# Shaping a two-helix minibinder against dihydroneopterin aldolase

The target is bacterial 7,8-dihydroneopterin aldolase: MDRIRLVNMTFYGYHGVSAAEKETGRRFEVDCELAVDLAEAGKTDRLTNTIDYAAVYDLIAGIVQNTSFSLLEGLAATVATRVLEEFAVVEATIRVRKVVPPISGYVDYIEVEVTRRQTTPEKLLPPPDDHE

The starting minibinder has 75 residues: GRTEREIRELEELARESEADIRAARRKERELERAIREGRGDRAALERKKAHVAKNRRGAERSLRKKRQLIAEKRQ

Backbone model:
């Protein structure tokens, strides 16, 4: 299965359990990995035959920047579900990282990874030929 | 107590924002130099610079908010 990866997208968002995080925001890093059949795009070299990477980025940015989740799991799951709803992909894996300064040898970052699979097989069909 | 813990958390988040701003400014300078020297696709470099600047402005807004809350809690 072919893969498309948008790696280390950085956004400011208002996610977290603490009041400070929810009120003031902080930086988050996001990866999006899509399982998709790219055979037709590779043959035709046309945008209509592949996933619009900019549209995926815009969708993710909108969710991360305009919502507030207490848990990174909720944010990641929402992004994964929305990507599957909007794009013709077999599987979406979303990784969300909360990158914080070191705290006395604790951890460098916290990362949650969520994978969801397409449940609407019709979306995996090629779009109708509208070559005009 | 609780107020002191809240201030310490905000100070840690502020230091994170400060580091983010410094990193973004360095990246913007690197992109500006690449544009000046004609390296690569100028339109793509301008878009990358605009993206970094947008994130820097987000960090700056976040930092101002953190400093405001720290000052309020210290009253």
């Amino acid at each position: 299965m072919d893969r498309i990866r948008l790696v280390n997208m950085t956004f400011y968002g208002y996610h977290g359990v603490s009041a400070a995080e929810k009120e003031t925001g902080r930086r988050f890093e996001v990866d999006c990995e899509l399982a998709v059949d790219l055979a037709e795009a590779g043959k035709t070299d046309r945008l209509t035959n592949t996933i619009d990477y900019a549209a995926v980025y815009d969708l993710i940015a909108g969710i991360v920047q305009n919502t507030s989740f207490s848990l990174l799991e909720g944010l990641a799951a929402t992004v994964a579900t929305r990507v599957l709803e909007e794009f013709a992909v077999v599987e979406a894996t979303i990784r969300v990282r909360k990158v914080v300064p070191p705290i006395s040898g604790y951890v460098d970052y916290i990362e949650v990874e969520v994978t969801r699979r397409q449940t609407t097989p019709e979306k995996l069909l090629p779009p109708p030929d509208d070559h005009e | 107590g609780r107020t002191e813990r809240e201030i310490r958390e905000l100070e840690e988040l502020a230091r994170e924002s400060e580091a983010d701003i410094r990193a973004a400014r360095r990246k913007e300078r690197e992109l500006e130099r690449a544009i000046r020297e004609g390296r690569g696709d100028r339109a793509a470099l301008e878009r990358k610079k605009a993206h970094v600047a947008k994130n820097r402005r987000g960090a700056e807004r976040s930092l101002r908010k953190k400093r405001q809350l720290i000052a309020e809690k210290r009253q």

The site spans several structural elements of the target. Strands supply Thr10, Tyr12, Arg26 and Arg27, a short helix supplies Ala20, Glu21 and Thr24, and Ser18 and Gly25 lie in loops. Binder helix 1 lays leucines against target Ala20 and pairs acidic side chains with the target arginines, while helix 2 runs from target Tyr57 past Tyr12 to Thr24.

All structures and effects on binding here are computed rather than measured. Each mutant is made from, and compared with, the best design so far, called the parent sequence. Residues belong to the binder unless marked as the target's.

## 1. Ser17→Ala and Gly58→Ala

Ser17 in helix 1 has no stable contact, and Gly58 in helix 2 only grazes target Tyr12. Following both replacements, the complex shows greatly improved predicted binding, and this becomes the parent sequence.

Ala58 now rests against target Tyr12, Ala17 brushes it, and His51 gains a hydrogen bond to the target Thr10 backbone. Better coverage of the ring and alanine's preference for helices may both help, though neither replacement is tested alone.

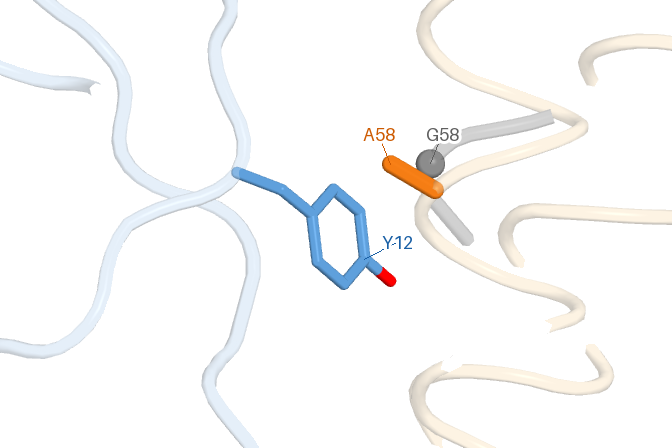
Gly58→Ala beside target Tyr12, with the old residue in gray, the new in orange and the target in blue. These views use one predicted model apiece and draw its polar contacts as dashes; the text follows the consensus of the predictions, so the two can differ.

## 2. Leu69→Ile

Leu69, late in helix 2, lightly touches target Glu23 and Thr24. The replacement is predicted to be binding-neutral, so the parent sequence stays.

Isoleucine makes the same glancing contacts, suggesting that side-chain branching matters little at this edge.

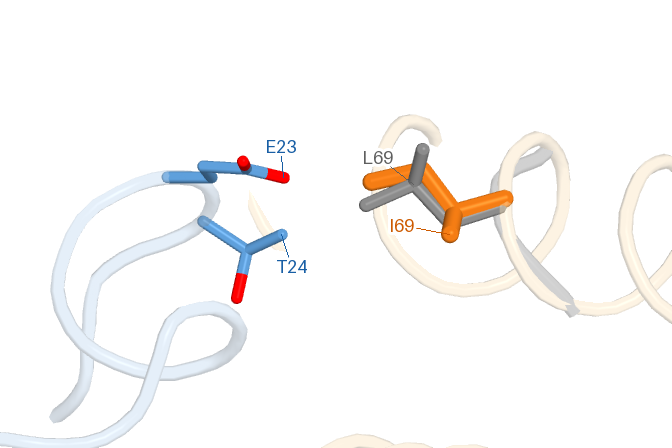
Leu69→Ile beside target Glu23 and Thr24.

## 3. Glu9→Trp

Glu9 in helix 1 hydrogen-bonds to target Ser18 and lies against Ala20, close to the like charge of target Glu21. Should the binder carry tryptophan here, its affinity is expected to fall sharply. Glu9 stays.

Tryptophan still bonds to target Ser18 but trades target Ala20 for Glu21, Pro101 and Pro102. Added contacts and relief of repulsion look favorable, so the loss has no clear explanation, although the bulky ring may fit poorly.

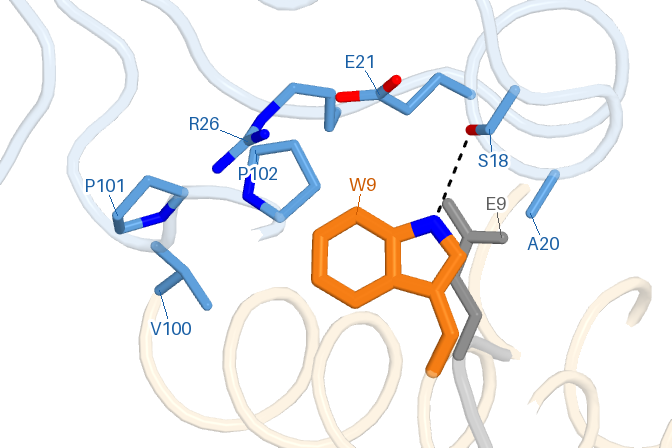
Glu9→Trp among target residues including Ser18, Ala20, Glu21, Pro101 and Pro102.

## 4. Leu13→Asn

Leu13 in helix 1 nestles against target Ala20 and Arg26. The asparagine mutant's predicted affinity sinks far below that of the parent sequence, and it is dropped.

Asn13 hydrogen-bonds to target Arg26, but the leucine packing disappears, and Glu9 loses its hold on target Ser18 and Ala20. A nonpolar side chain here probably seats this whole stretch of helix.

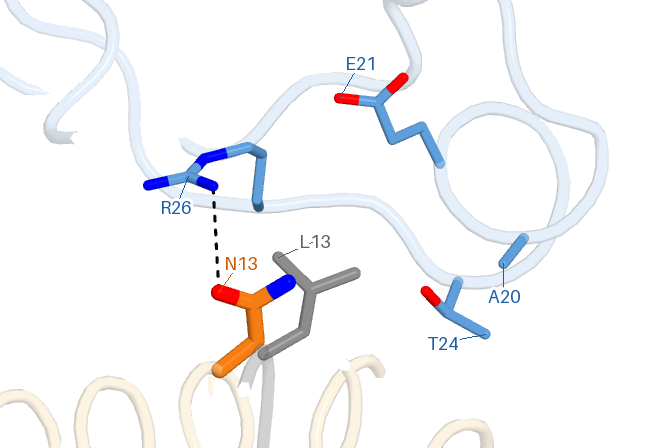
Leu13→Asn with target Ala20, Glu21, Thr24 and Arg26.

## 5. Ala59→Arg

Ala59 in helix 2 sits against target Tyr12. With arginine in its place, the modelled complex shows severely impaired binding, so alanine is retained.

Arginine still meets the ring, but Ala58 no longer does, and His51 and Asn55 lose their bonds to the target Thr10 backbone. The long side chain seems to disturb the close approach of helix 2.

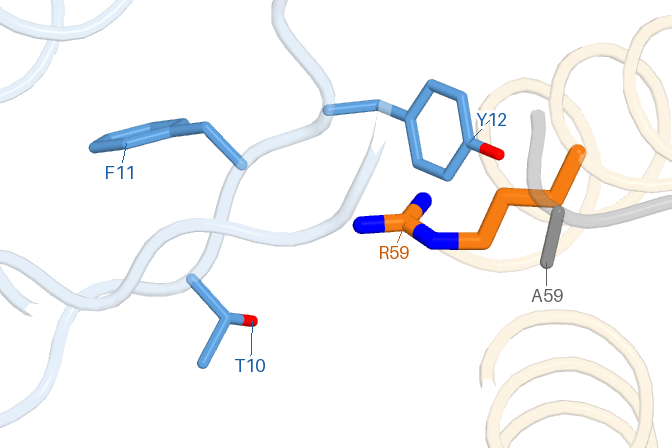
Ala59→Arg beside target Thr10, Phe11 and Tyr12.

## 6. Leu10→Phe and Lys66→Glu

Leu10 in helix 1 contacts target Ala20. Lys66 in helix 2 lies along target Thr24 and bonds to the target Gly25 backbone. The pair is a large predicted loss for binding and is discarded.

Phe10 reaches target Ala20 and Thr24, while Glu66 hydrogen-bonds to target Thr24 instead of Gly25. Glu9 loses its contacts, perhaps because the neighboring ring shifts helix 1, but the charge reversal could also contribute.

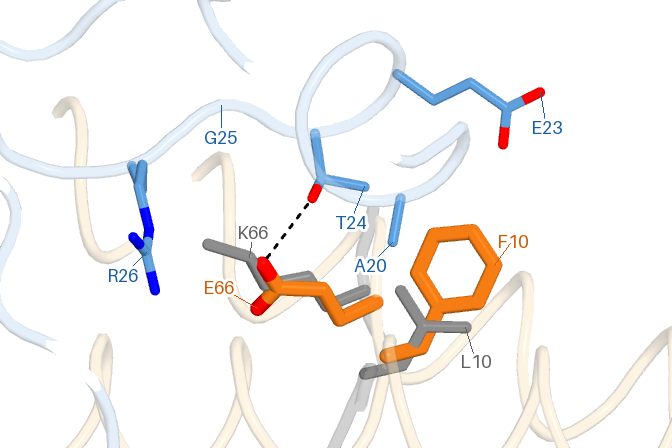
Lys66→Glu and Leu10→Phe with target Ala20, Glu23, Thr24, Gly25 and Arg26.

## 7. Ala43→Arg and Lys66→Ser

In helix 2, Ala43 makes no lasting contact, while Lys66 engages target Thr24 and Gly25. Should the binder carry both replacements, its affinity is expected to rise. Both enter the parent sequence.

Arg43 finds no steady partner, Ser66 only skims target Thr24, and Leu69 settles against target Glu23. These contacts do not readily explain the gain, but the lysine's backbone bond appears dispensable.

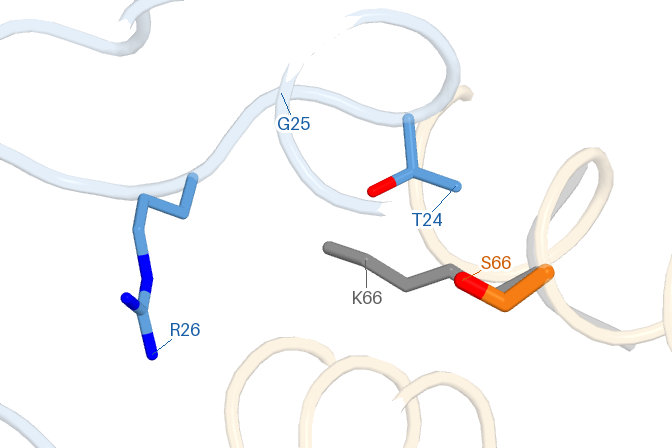
Lys66→Ser beside target Thr24, Gly25 and Arg26.

## 8. Glu12→Met

Glu12 in helix 1 leans on target Pro101. The methionine mutant's computed affinity stays about level with the parent sequence, which is kept.

Methionine meets the same proline, so this contact probably depends on side-chain carbons more than on charge.

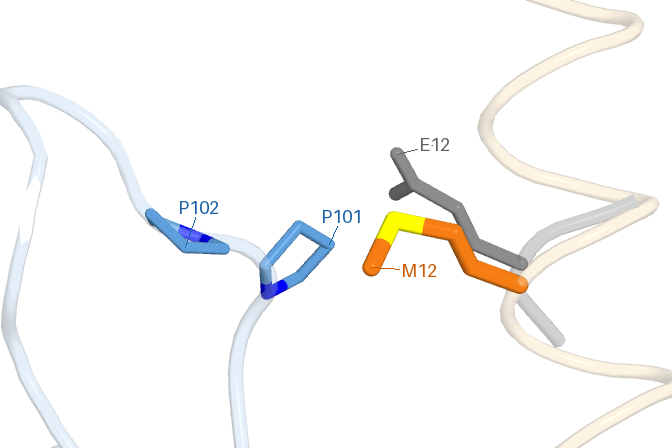
Glu12→Met beside target Pro101 and Pro102.

## 9. His51→Gln

His51 in helix 2 touches target Phe11 and hydrogen-bonds to target Tyr57 and the Thr10 backbone. Following replacement by glutamine, the complex shows improved predicted binding, and Gln51 is carried forward.

Glutamine keeps target Phe11 and Tyr57, gives up the backbone bond, and bonds to target Gln65, which Lys54 releases. Its flexible amide may bridge target Tyr57 and Gln65 more comfortably than a rigid ring can.

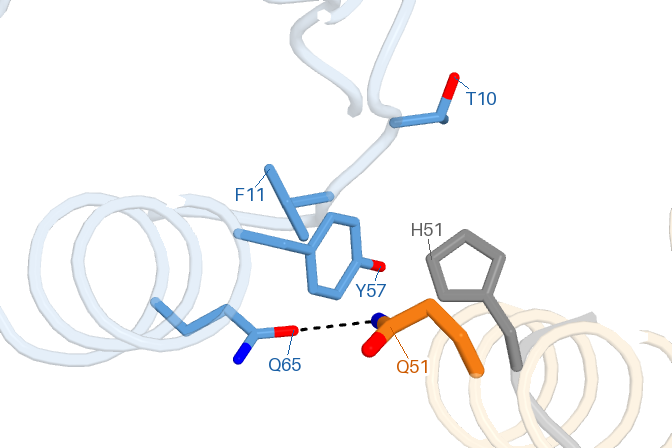
His51→Gln with target Thr10, Phe11, Tyr57 and Gln65.

## 10. Leu13→Gln and Asn55→Ala

Leu13 packs against target Ala20 and Arg26, and Asn55 in helix 2 bonds to the target Thr10 backbone. Together the replacements are a heavy loss for modelled binding, and neither is kept.

Gln13 makes only glancing contacts, Ala55 has no steady partner, and Gln51 loses target Phe11 and Gln65. Both helices probably lose support, and the result agrees with the earlier polar replacement of Leu13.

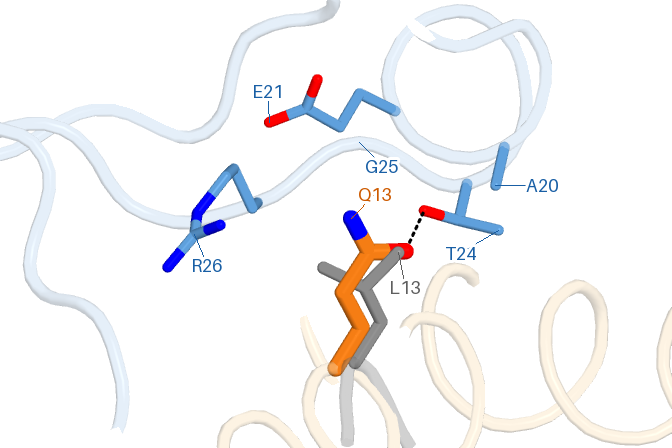
Leu13→Gln with target Ala20, Glu21, Thr24, Gly25 and Arg26.

## 11. Leu10→Val and Asn55→Met

Leu10 covers target Ala20, while Asn55 holds the target Thr10 backbone. With valine and methionine in these places, affinity is expected to fall, so the parent sequence stands.

The shorter valine scarcely reaches target Ala20. Met55 spreads over target Thr10, Phe11 and Tyr12 without the backbone bond, and Gln51 again loses target Phe11 and Gln65. The added nonpolar contact apparently fails to offset these losses.

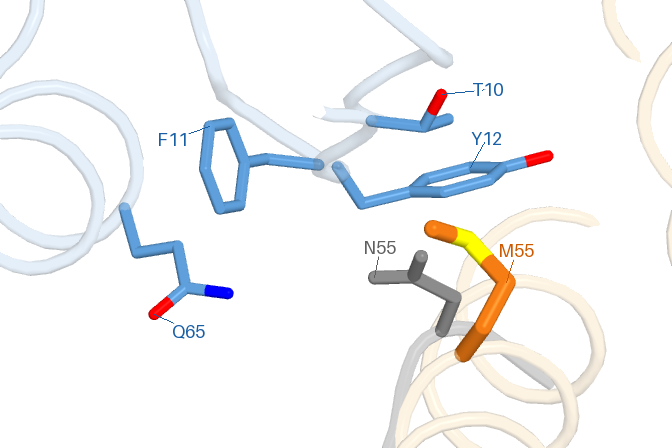
Asn55→Met with target Thr10, Phe11, Tyr12 and Gln65.

## 12. Leu13→Phe and Ala59→Glu

Leu13 rests on target Ala20 and Arg26, and Ala59 on target Tyr12. This mutant's predicted affinity drops far below that of the parent sequence, and it is set aside.

The binder cannot be placed reliably, so its contacts are unknown. Crowding at two closely packed positions is plausible, but remains a guess.

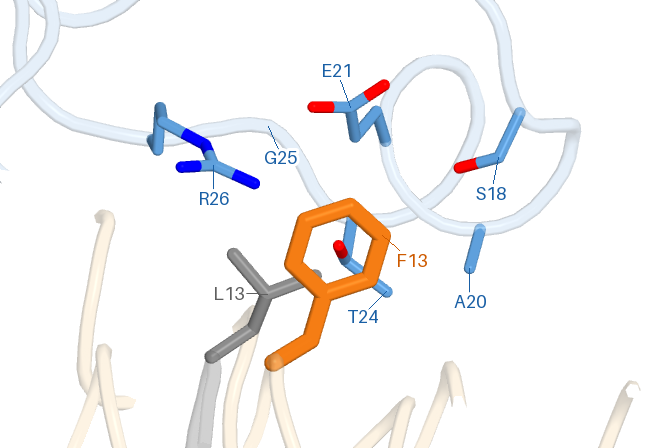
Leu13→Phe with target residues including Ser18, Ala20, Glu21 and Arg26.

## 13. Glu11→Gln

Glu11 in helix 1 has no persistent target contact. Following the replacement, the complex shows essentially unchanged computed binding, and Glu11 stays.

Glutamine is equally unengaged, which probably explains why removing the charge matters so little.

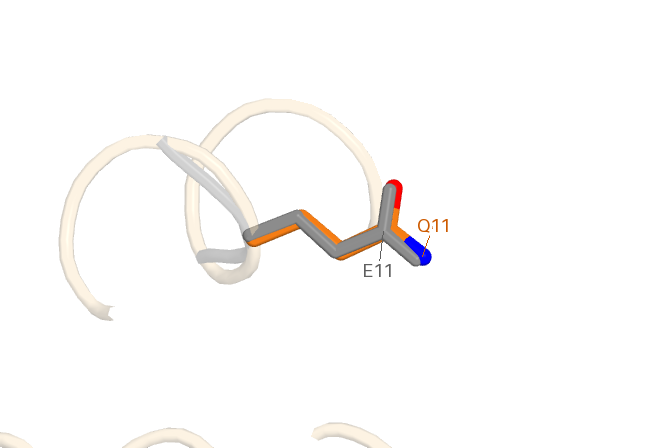
Glu11→Gln, with no target residue near enough to draw.

## 14. Glu32→Asp

Glu32, far along helix 1, has no steady partner on the target. Shortening it is predicted to be binding-neutral, and the parent sequence is unchanged.

Aspartate preserves the charge and likewise stays clear of the interface.

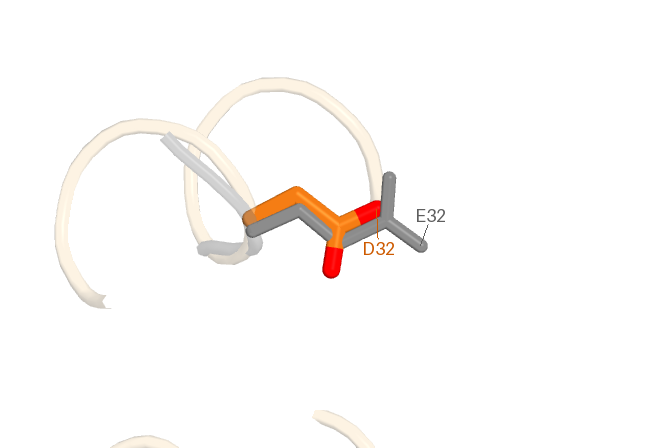
Glu32→Asp, with no target residue within drawing range.

## 15. Leu10→Val and Arg47→Asn

Leu10 contacts target Ala20, and Arg47 in helix 2 brushes target Asp58. Should the binder carry both replacements, its modelled affinity falls. Neither is adopted.

Val10 only grazes target Ala20 and Asn47 loses contact. Asp20 also stops packing against target Arg27, and Gln51 releases target Phe11 and Gln65. Both valine mutants lose ground, which suggests that leucine's reach matters, although valine is never tested alone.

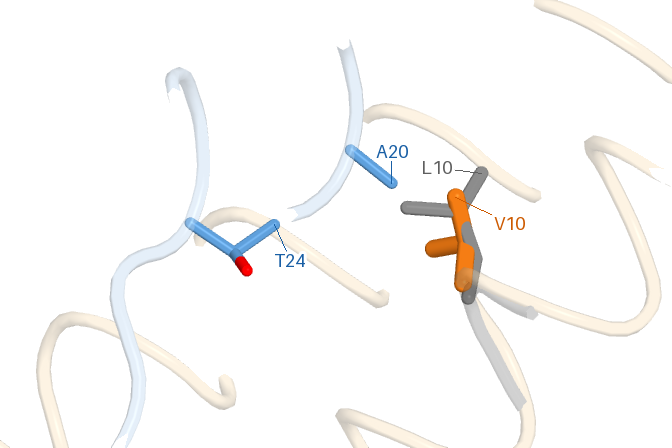
Leu10→Val beside target Ala20 and Thr24.

## 16. Gln51→Leu and Ser62→Glu

Gln51 engages target Phe11, Tyr57 and Gln65, while Ser62 in helix 2 bonds to the backbone of target Thr24 and Gly25. The mutant's predicted affinity sinks far below that of the parent sequence, so it is dropped.

Leucine's side chain cannot hydrogen-bond and merely skims target Tyr57. Glu62 bonds to target Tyr14 and Gly25 but loses target Thr24, while Asn55, Lys65 and Leu69 lose their former contacts. The longer acid may displace helix 2, compounding the loss of the glutamine bridge.

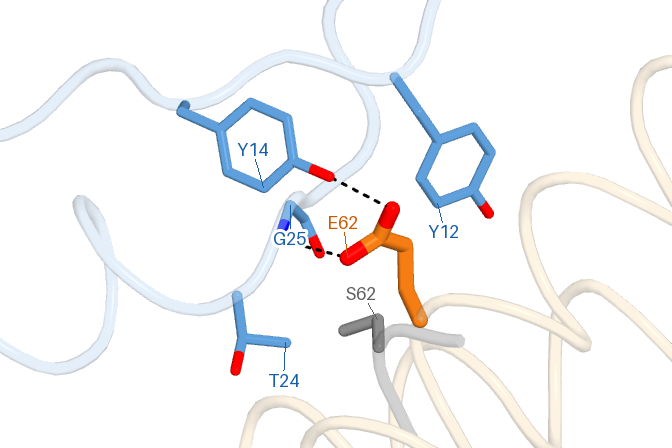
Ser62→Glu with target Tyr12, Tyr14, Thr24 and Gly25.

## 17. Leu13→Phe and Asp20→Phe

Leu13 lies against target Ala20 and Arg26. Asp20 in helix 1 hydrogen-bonds to target Tyr12 and forms a salt bridge with target Arg27. Following both replacements, the complex shows greatly impaired predicted binding, and neither is retained.

Both rings find packing, with Phe13 adding target Glu21 and Phe20 adding target Thr10. However, the aspartate's polar bonds vanish, and Gln51 loses target Phe11 and Gln65. Aromatic surface seems a poor substitute for those matched interactions.

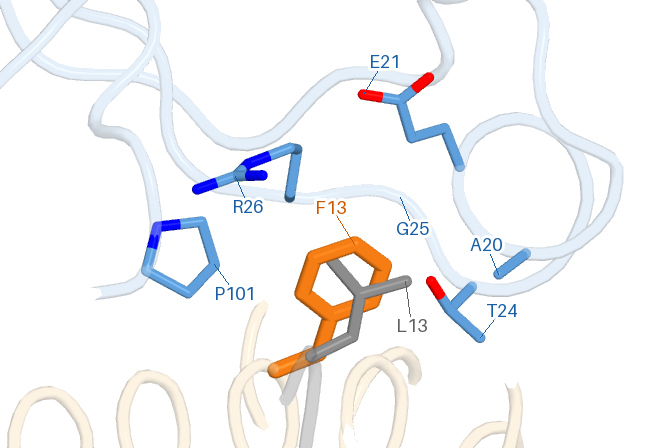
Leu13→Phe among target residues including Ala20, Glu21, Arg26 and Pro101.

## What the target wants from a binder

The best design, predicted to bind far better than the start, combines Ser17→Ala, Ala43→Arg, His51→Gln, Gly58→Ala and Lys66→Ser: GRTEREIRELEELAREAEADIRAARRKERELERAIREGRGDRRALERKKAQVAKNRRAAERSLRKSRQLIAEKRQ

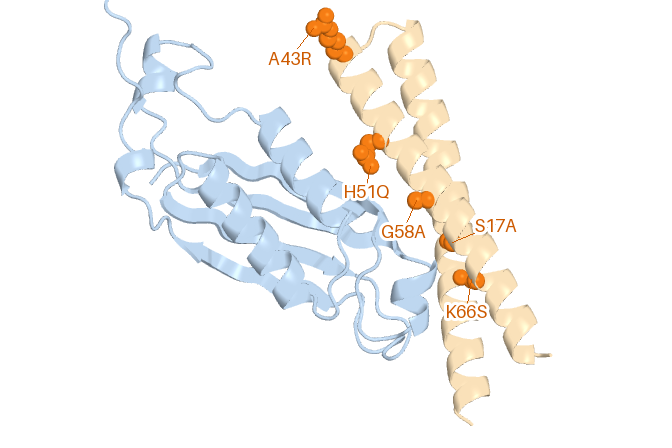
The final complex, with the target in pale blue, the binder in pale orange and side chains that differ from the start as orange spheres.

In this confidently modelled interface, the predictions favor alanines at binder positions 17, 58 and 59 around target Tyr12, and leucines at 10 and 13 over target Ala20. They also favor keeping the polar partners: Glu9 for target Ser18, Glu16 (never varied) and Asp20 for target Arg26 and Arg27, and Gln51 between target Tyr57 and Gln65. Compact Asn55 and Ser62 supply bonds to the target backbone.

Binder positions 11, 12, 32 and 69 tolerate the replacements tried. The predictions argue most directly against asparagine at 13, tryptophan at 9 and arginine at 59. Paired replacements also caution against resizing either leucine at 10 or 13, lengthening Ser62, or exchanging the polar side chains at 20, 51 and 55 for nonpolar ones.